Side-chain swaps in a minibinder against NrdR

The target is the transcriptional repressor NrdR.

Target sequence: MHCPFCRHPDSRVIDSRETDEGQAIRRRRSCPECGRRFTTVETAVLAVVKRSGVTEPFSREKVISGVRRACQGRQVDDDALNLLAQQVEDSVRAAGSPEIPSHDVGLAILGPLRELDEVAYLRFASVYRSFSSADDFAREIEALRAHRNLSAHS

Starting binder sequence: DPNWDKNAITDSKVADNIFLSALTKDRIFLYRYDNDDYDFINTLELKEIKGDGLSLTAKKLSDGSALLAASDKDATVYVILDKDGKMTIVEVKQ

Predicted structure:
């Protein structure tokens, strides 16, 4: 890691601690040449590849923004949205790839959203899967019924 | 904003019934929530709706029925939804 002050090509880690619920490592570094200290934050690389081919970093804020629109007029608070976004991030990072298609981010939203509010789920699914007929809605409603039955069994 | 206006979905409480209403293309599909299921009730064709820029809102009326406002970029159709799931067009604005 180059020193940001004198451009020496190396630095010594003098302290490390986990932050952001274990998803980042904050390190204090010391330059052996100029003696200055600086802090770095290390995170696993995760990029979202859009249909256009453009990549951007994964963002919990973009997940929350998209889900919040589906939740318009619903009794869903910010704590529920934050928990959902954390669940989505955990799910997409578990795949182990540094890149994920935006389609798979949408897929990872569906499950947590279904548990949160079924109207919001149907709104999101209708956009995500481009519904165009009563059969599309009936299929999603049957999926809700099937999932609810699985959750009710012990 | 992207494809959010290709379908419009809301729910309504009318008496002891919870209804799910979905506006897609030129019609409303109506479901009733019953024992953890959504049962299909009926559909209503809205001849003035062309399927572009869809919006659907619901407001409770003083008699306990729901007033649905189904819109696209050109028209708004007002529909009364009663406790039995009957949908009646009451006004069209173009």

All structures and changes in binding described here are a computer model's predictions, not measurements.

1. Q: Binder T24, on strand 2, rests against target F137. What does T24I do to the starting design, our first baseline?

A: The mutant ranks higher and becomes the baseline. I24 keeps target F137 and adds S133, while binder L20 and Y31 also come against F137. Binder N7 leaves target S126, F131 and F137 and hydrogen-bonds to Q72. A fully nonpolar side chain probably suits the F137 ring better than threonine does.

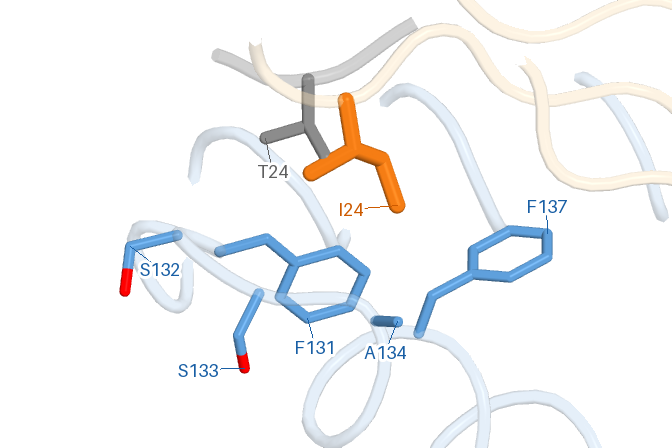
T24I beside target F131, S132, S133, A134 and F137, with the old side chain in gray, the new one in orange and target residues in blue. Here and below, any dashes link polar atoms that lie close in one sampled model; some don't hold up in repeat predictions, and the text doesn't count them.

2. Q: On strand 1, binder D11 forms a salt bridge with target R74 and touches V119. How does D11Y fare?

A: Predicted affinity is far lower, and D11 stays. The model cannot place this mutant with confidence, so there are no new contacts to read. Tyrosine removes the charge that paired with the arginine, and its ring may also be too large for the site.

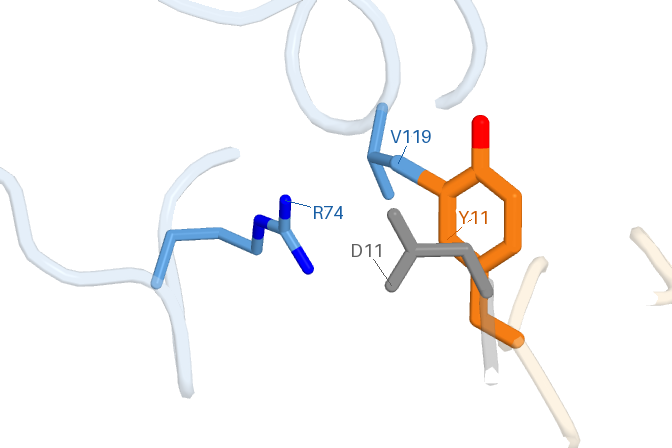
D11Y, shown with target R74 and V119.

3. Q: Glutamine is polar but uncharged. What happens when D11Q replaces the same binder aspartate, next to target R74 and V119?

A: It ranks lower, so the baseline holds. Q11 still touches both target residues, but a hydrogen bond to R74 replaces the salt bridge. Elsewhere, binder W4 gains packing against target R123, and binder N7 loses its bond to target Q72. Taken together, the two swaps suggest that the negative charge matters here.

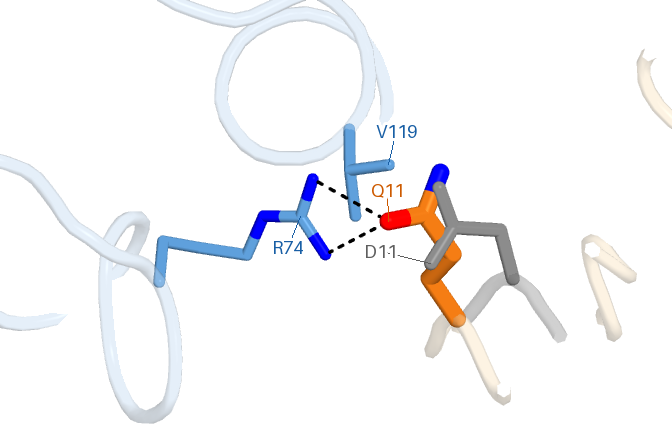
D11Q beside target R74 and V119.

4. Q: Binder A22, on strand 2, sets its methyl group against target F137. What comes of A22F?

A: This swap lowers predicted affinity and is dropped. F22 reaches target L122, F137 and I141, but binder L20 loses its hold on L122 and F137. Binder N7 also moves its hydrogen bond from target Q72 to S126. The ring seems to make its contacts by displacing a neighbour that already fits.

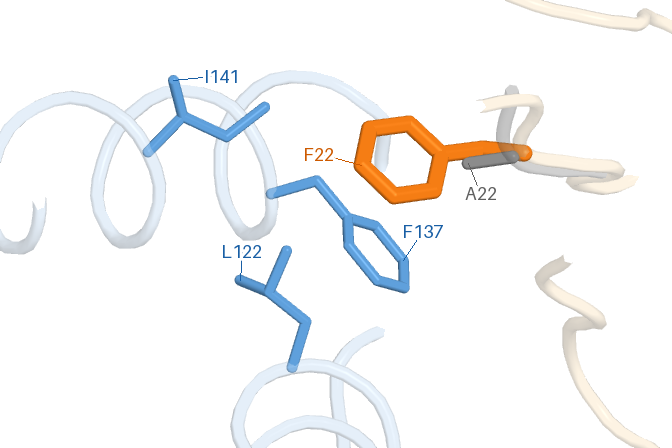
A22F among target L122, F137 and I141.

5. Q: D1, in the loop that begins the binder, has no lasting contact with the target. Does D1G change the ranking?

A: The ranking is about the same, and the swap is not kept. G1 has no lasting contact either, which probably explains the result. Binder I24 picks up target A134 and binder N7 loses its bond to target Q72, with little net effect.

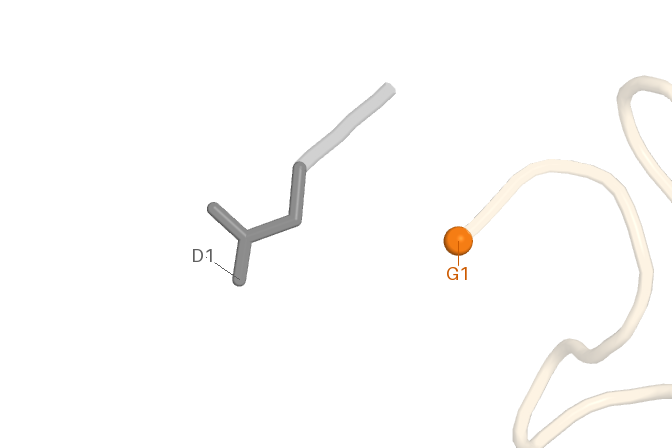
D1G, with the old binder overlaid on the new pose and no target residue near enough to draw.

6. Q: Binder loop residue D36 lies against target R148 and hydrogen-bonds to it through the backbone. Where does D36G rank?

A: It ranks higher and is carried forward. G36 only grazes target R148, so the contacts do not explain the gain. One possibility is that glycine, which allows backbone angles that other residues find costly, relaxes the turn between strands 3 and 4.

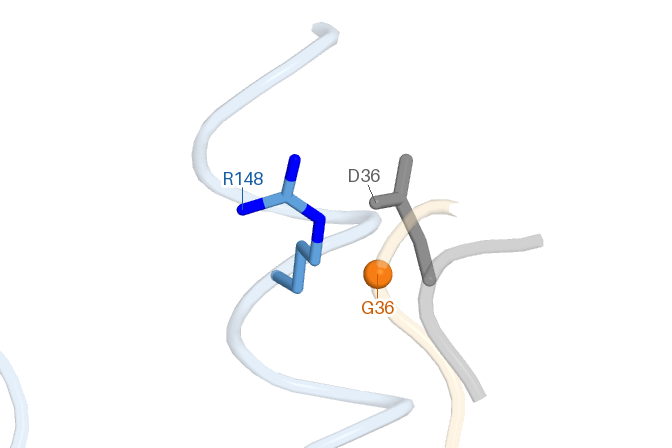
D36G, shown with target R148.

7. Q: In the current baseline, binder loop residue N7 hydrogen-bonds to target Q72 and touches R123. What is the effect of N7I?

A: Predicted affinity is higher, making this mutant the new baseline. I7 gives up those contacts and settles against target F131. Nonpolar packing on that ring is probably worth more than a hydrogen bond that must compete with water.

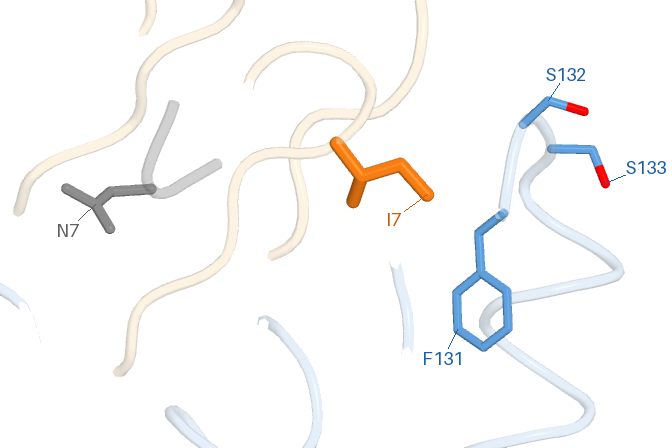
N7I near target F131, S132 and S133, with the old binder overlaid on the new pose.

8. Q: Binder Y38, on strand 4, hydrogen-bonds to target E118 and leans on I141. Y38F removes only its hydroxyl. What follows?

A: The mutant ranks far lower and is set aside. F38 touches target I141 and L144 but cannot bond to E118. The hydroxyl appears important, perhaps because without it the glutamate sits beside a nonpolar ring with nothing to replace its lost partner.

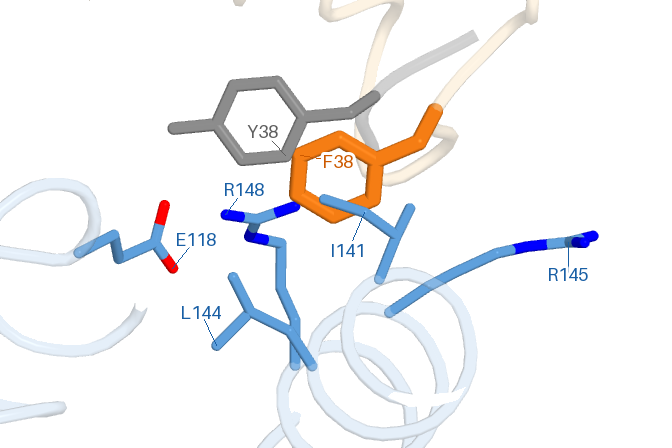
Y38F with target E118, I141, L144, R145 and R148.

9. Q: Y38M puts a flexible side chain in place of that same binder tyrosine, against target E118 and I141. How does it compare with the baseline?

A: Its predicted affinity is lower, so Y38 remains. Like phenylalanine, M38 contacts target I141 and L144 and lacks the bond to E118. Flexibility may soften the loss, but both swaps suggest that nonpolar packing alone cannot stand in for tyrosine.

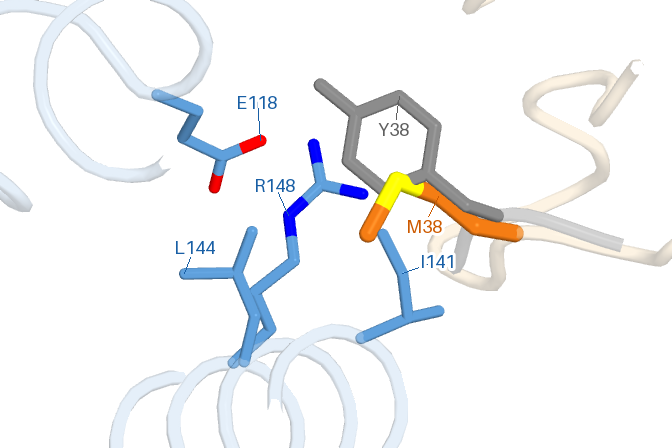
Y38M with target E118, I141, L144 and R148.

10. Q: On strand 1, binder I9 nestles among target L122, R123 and F137, and its backbone hydrogen-bonds to R123. What does I9D do?

A: Predicted affinity falls far below that of the baseline, which keeps I9. No reliable bound structure emerges. Although an arginine is nearby, aspartate would have to bury its charge against leucine and phenylalanine, and that cost probably outweighs any attraction.

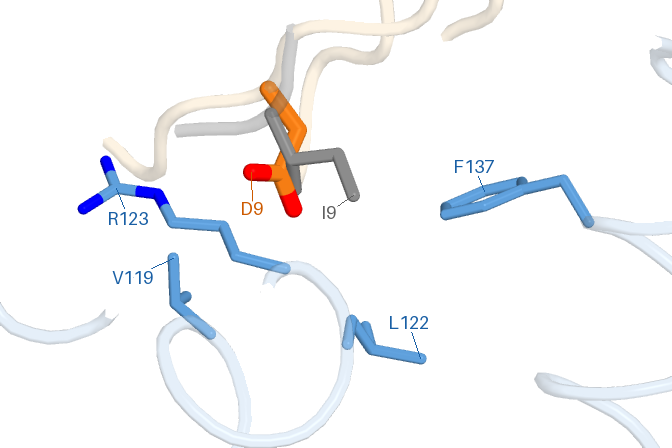
I9D overlaid on the earlier design's pose, with target V119, L122, R123 and F137.

11. Q: Binder L20, on strand 2, touches target L122 and F137. How does L20R rank?

A: It ranks far lower and is discarded. The model is unsure how this mutant sits on the target, so any reason must come from the baseline structure. A long, charged side chain is probably a poor match for the nonpolar patch that leucine covers.

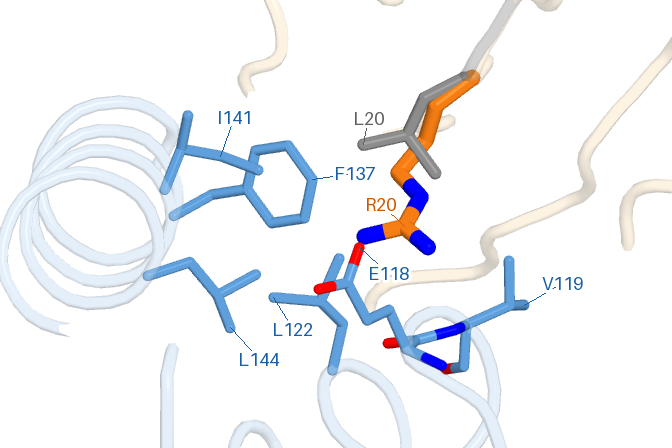
L20R overlaid on the earlier design's pose, with target E118, V119, L122, F137, I141 and L144.

12. Q: Binder I24 now contacts target S133, A134 and F137 from strand 2. What happens with the larger side chain of I24W?

A: Predicted affinity is much lower, and I24 is retained. W24 lies along target S132, S133 and A134 but misses F137, while binder I7 loses target F131. Tryptophan seems too bulky for the place beside F137 that threonine and isoleucine can both occupy.

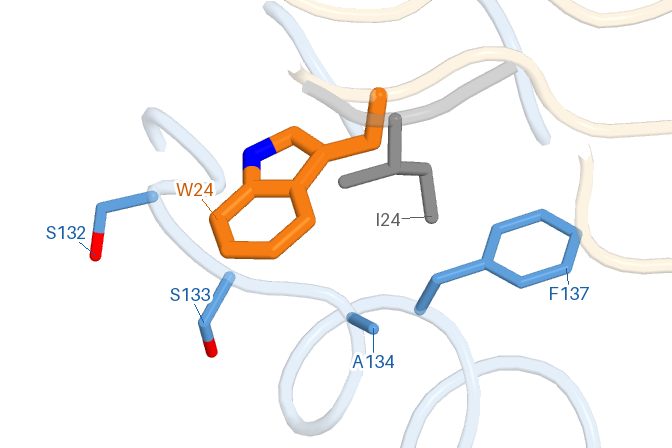
I24W beside target S132, S133, A134 and F137.

13. Q: Binder Y33, on strand 3, only brushes target E118 and R148. What is the result of Y33K?

A: The mutant ranks higher and takes over as the baseline. K33 forms a salt bridge with target E118. A backbone hydrogen bond to target R148, which binder G36 makes in the preceding baseline, passes to binder N35. The gain likely comes from exchanging a little-used ring for a complementary charge.

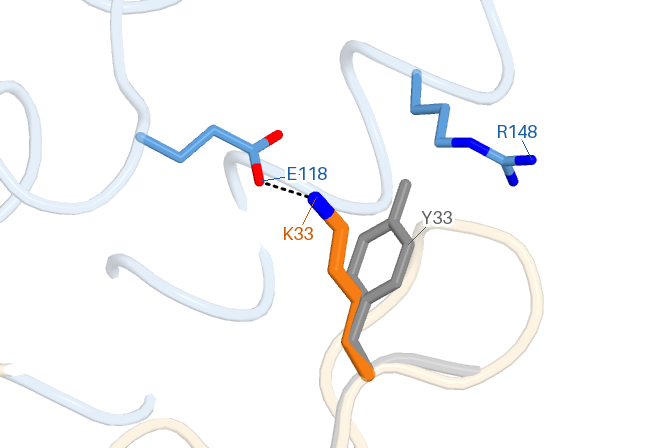
Y33K, shown with target E118 and R148.

14. Q: Back on strand 2, binder A22 still touches target F137. How does A22Y turn out?

A: It ranks lower, leaving alanine in place. Y22 touches target F137, but binder I24 loses both A134 and F137 on the target. As with A22F, a large ring here appears to crowd a neighbour off the surface.

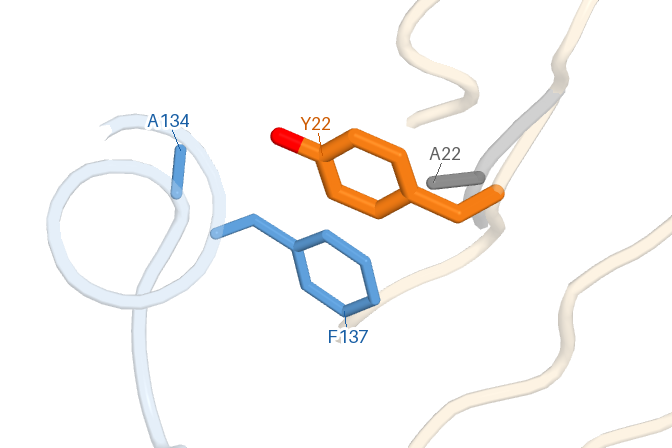
A22Y beside target A134 and F137.

15. Q: Binder D39, on strand 4, makes a salt bridge with target R145. What does lengthening it through D39E do?

A: Predicted affinity is essentially unchanged, and the baseline keeps D39. E39 makes the same salt bridge. The flexible arginine can probably accommodate an acid of either length.

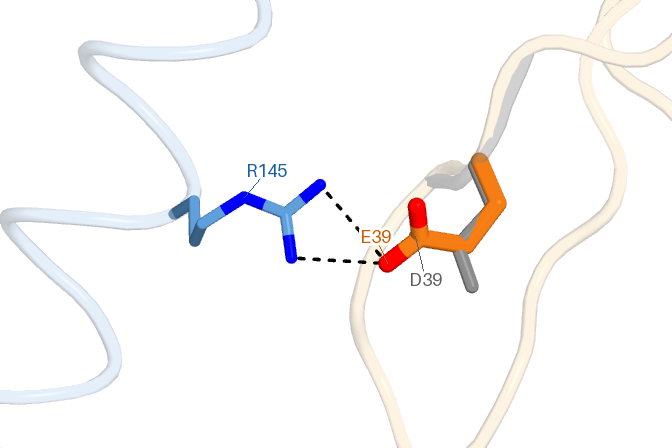
D39E, shown with target R145.

16. Q: From strand 3, binder F29 rests on target A134. Where does F29L place?

A: It comes out about level with the baseline and is not adopted. L29 keeps target A134 and also reaches F137. Either nonpolar side chain seems adequate, and an added contact need not raise the ranking.

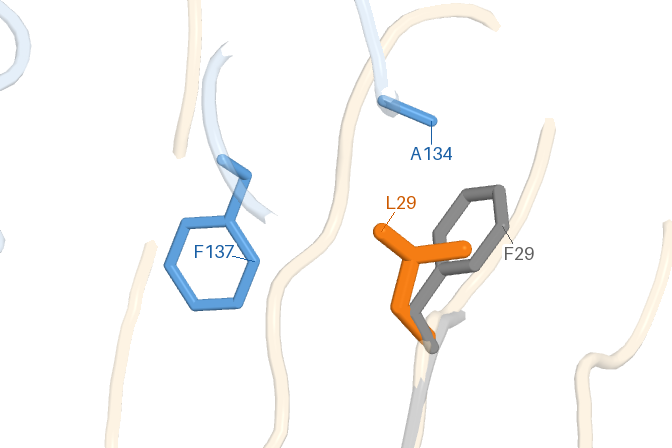
F29L near target A134 and F137.

17. Q: Binder loop residue N3 makes only glancing contact with target V127. What does N3M bring?

A: The ranking hardly moves, so N3 stays. M3 lies against target V127 and S130. These contacts may be too exposed to repay the cost of holding a flexible side chain still.

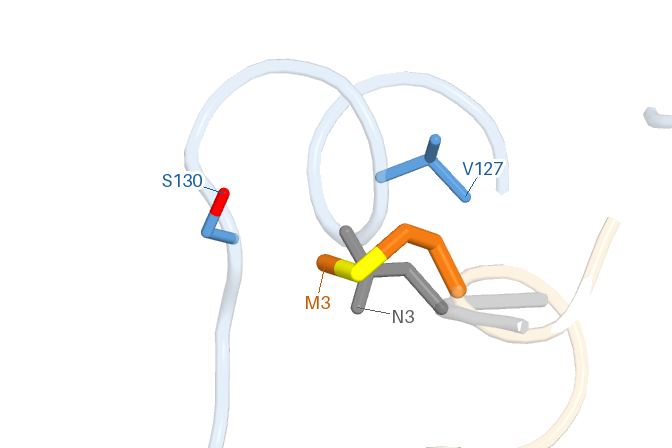
N3M with target V127 and S130.

18. Q: Binder K25, in a loop, now just skims target S132. What happens when K25E reverses its charge?

A: Predicted affinity stays about the same, and the swap is left out. E25 likewise just skims target S132. With no charged partner in contact, the sign of the charge probably matters little.

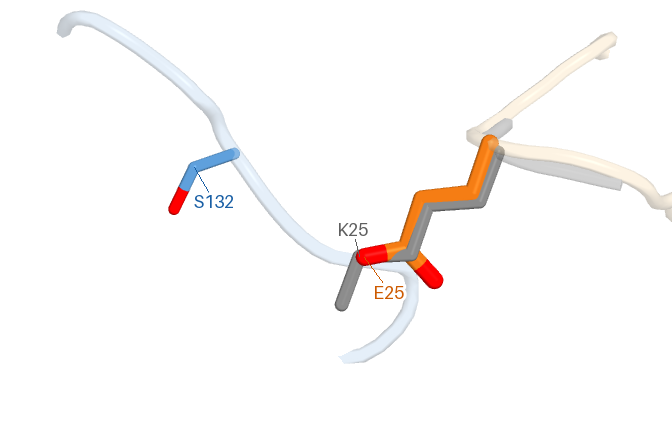
K25E, shown with target S132.

The best design overall carries T24I, D36G, N7I and Y33K. It ranks far higher than the start, and its interface is predicted with confidence.

Final binder sequence: DPNWDKIAITDSKVADNIFLSALIKDRIFLYRKDNGDYDFINTLELKEIKGDGLSLTAKKLSDGSALLAASDKDATVYVILDKDGKMTIVEVKQ

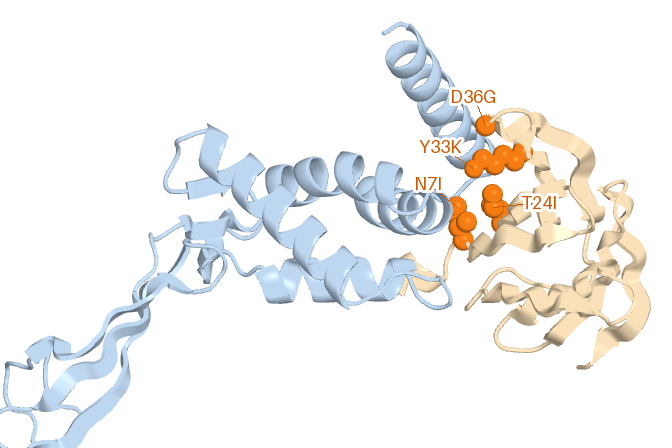
The whole final complex, with the target in pale blue, the binder in pale orange and the side chains that differ from the start as orange spheres.

The predictions favor a binder that covers the target's nonpolar surface around L122, F131 and F137 with medium-sized nonpolar side chains. Binder I7, I9, L20 and I24 do this, with a small A22 leaving room for its neighbours. Binder position 29 accepts phenylalanine or leucine. Binder W4 lies against target R69, A70, R123 and V127, and binder Y31 against target F137 and I141, though no swap tests their importance.

Around this patch, the model prefers matched polar partners: binder D11 for target R74, and both K33 and the Y38 hydroxyl of the binder for target E118. Binder D37 pairs with target R145 and R148, and either acid at binder position 39 pairs with R145. Glycine is favored over aspartate at binder position 36, while the swaps tried at 1, 3 and 25 make little difference.

The changes to avoid in the binder, according to these predictions, are a charge at 9 or 20, a bulky ring at 22 or 24, loss of the negative charge at 11, and loss of the hydroxyl at 38.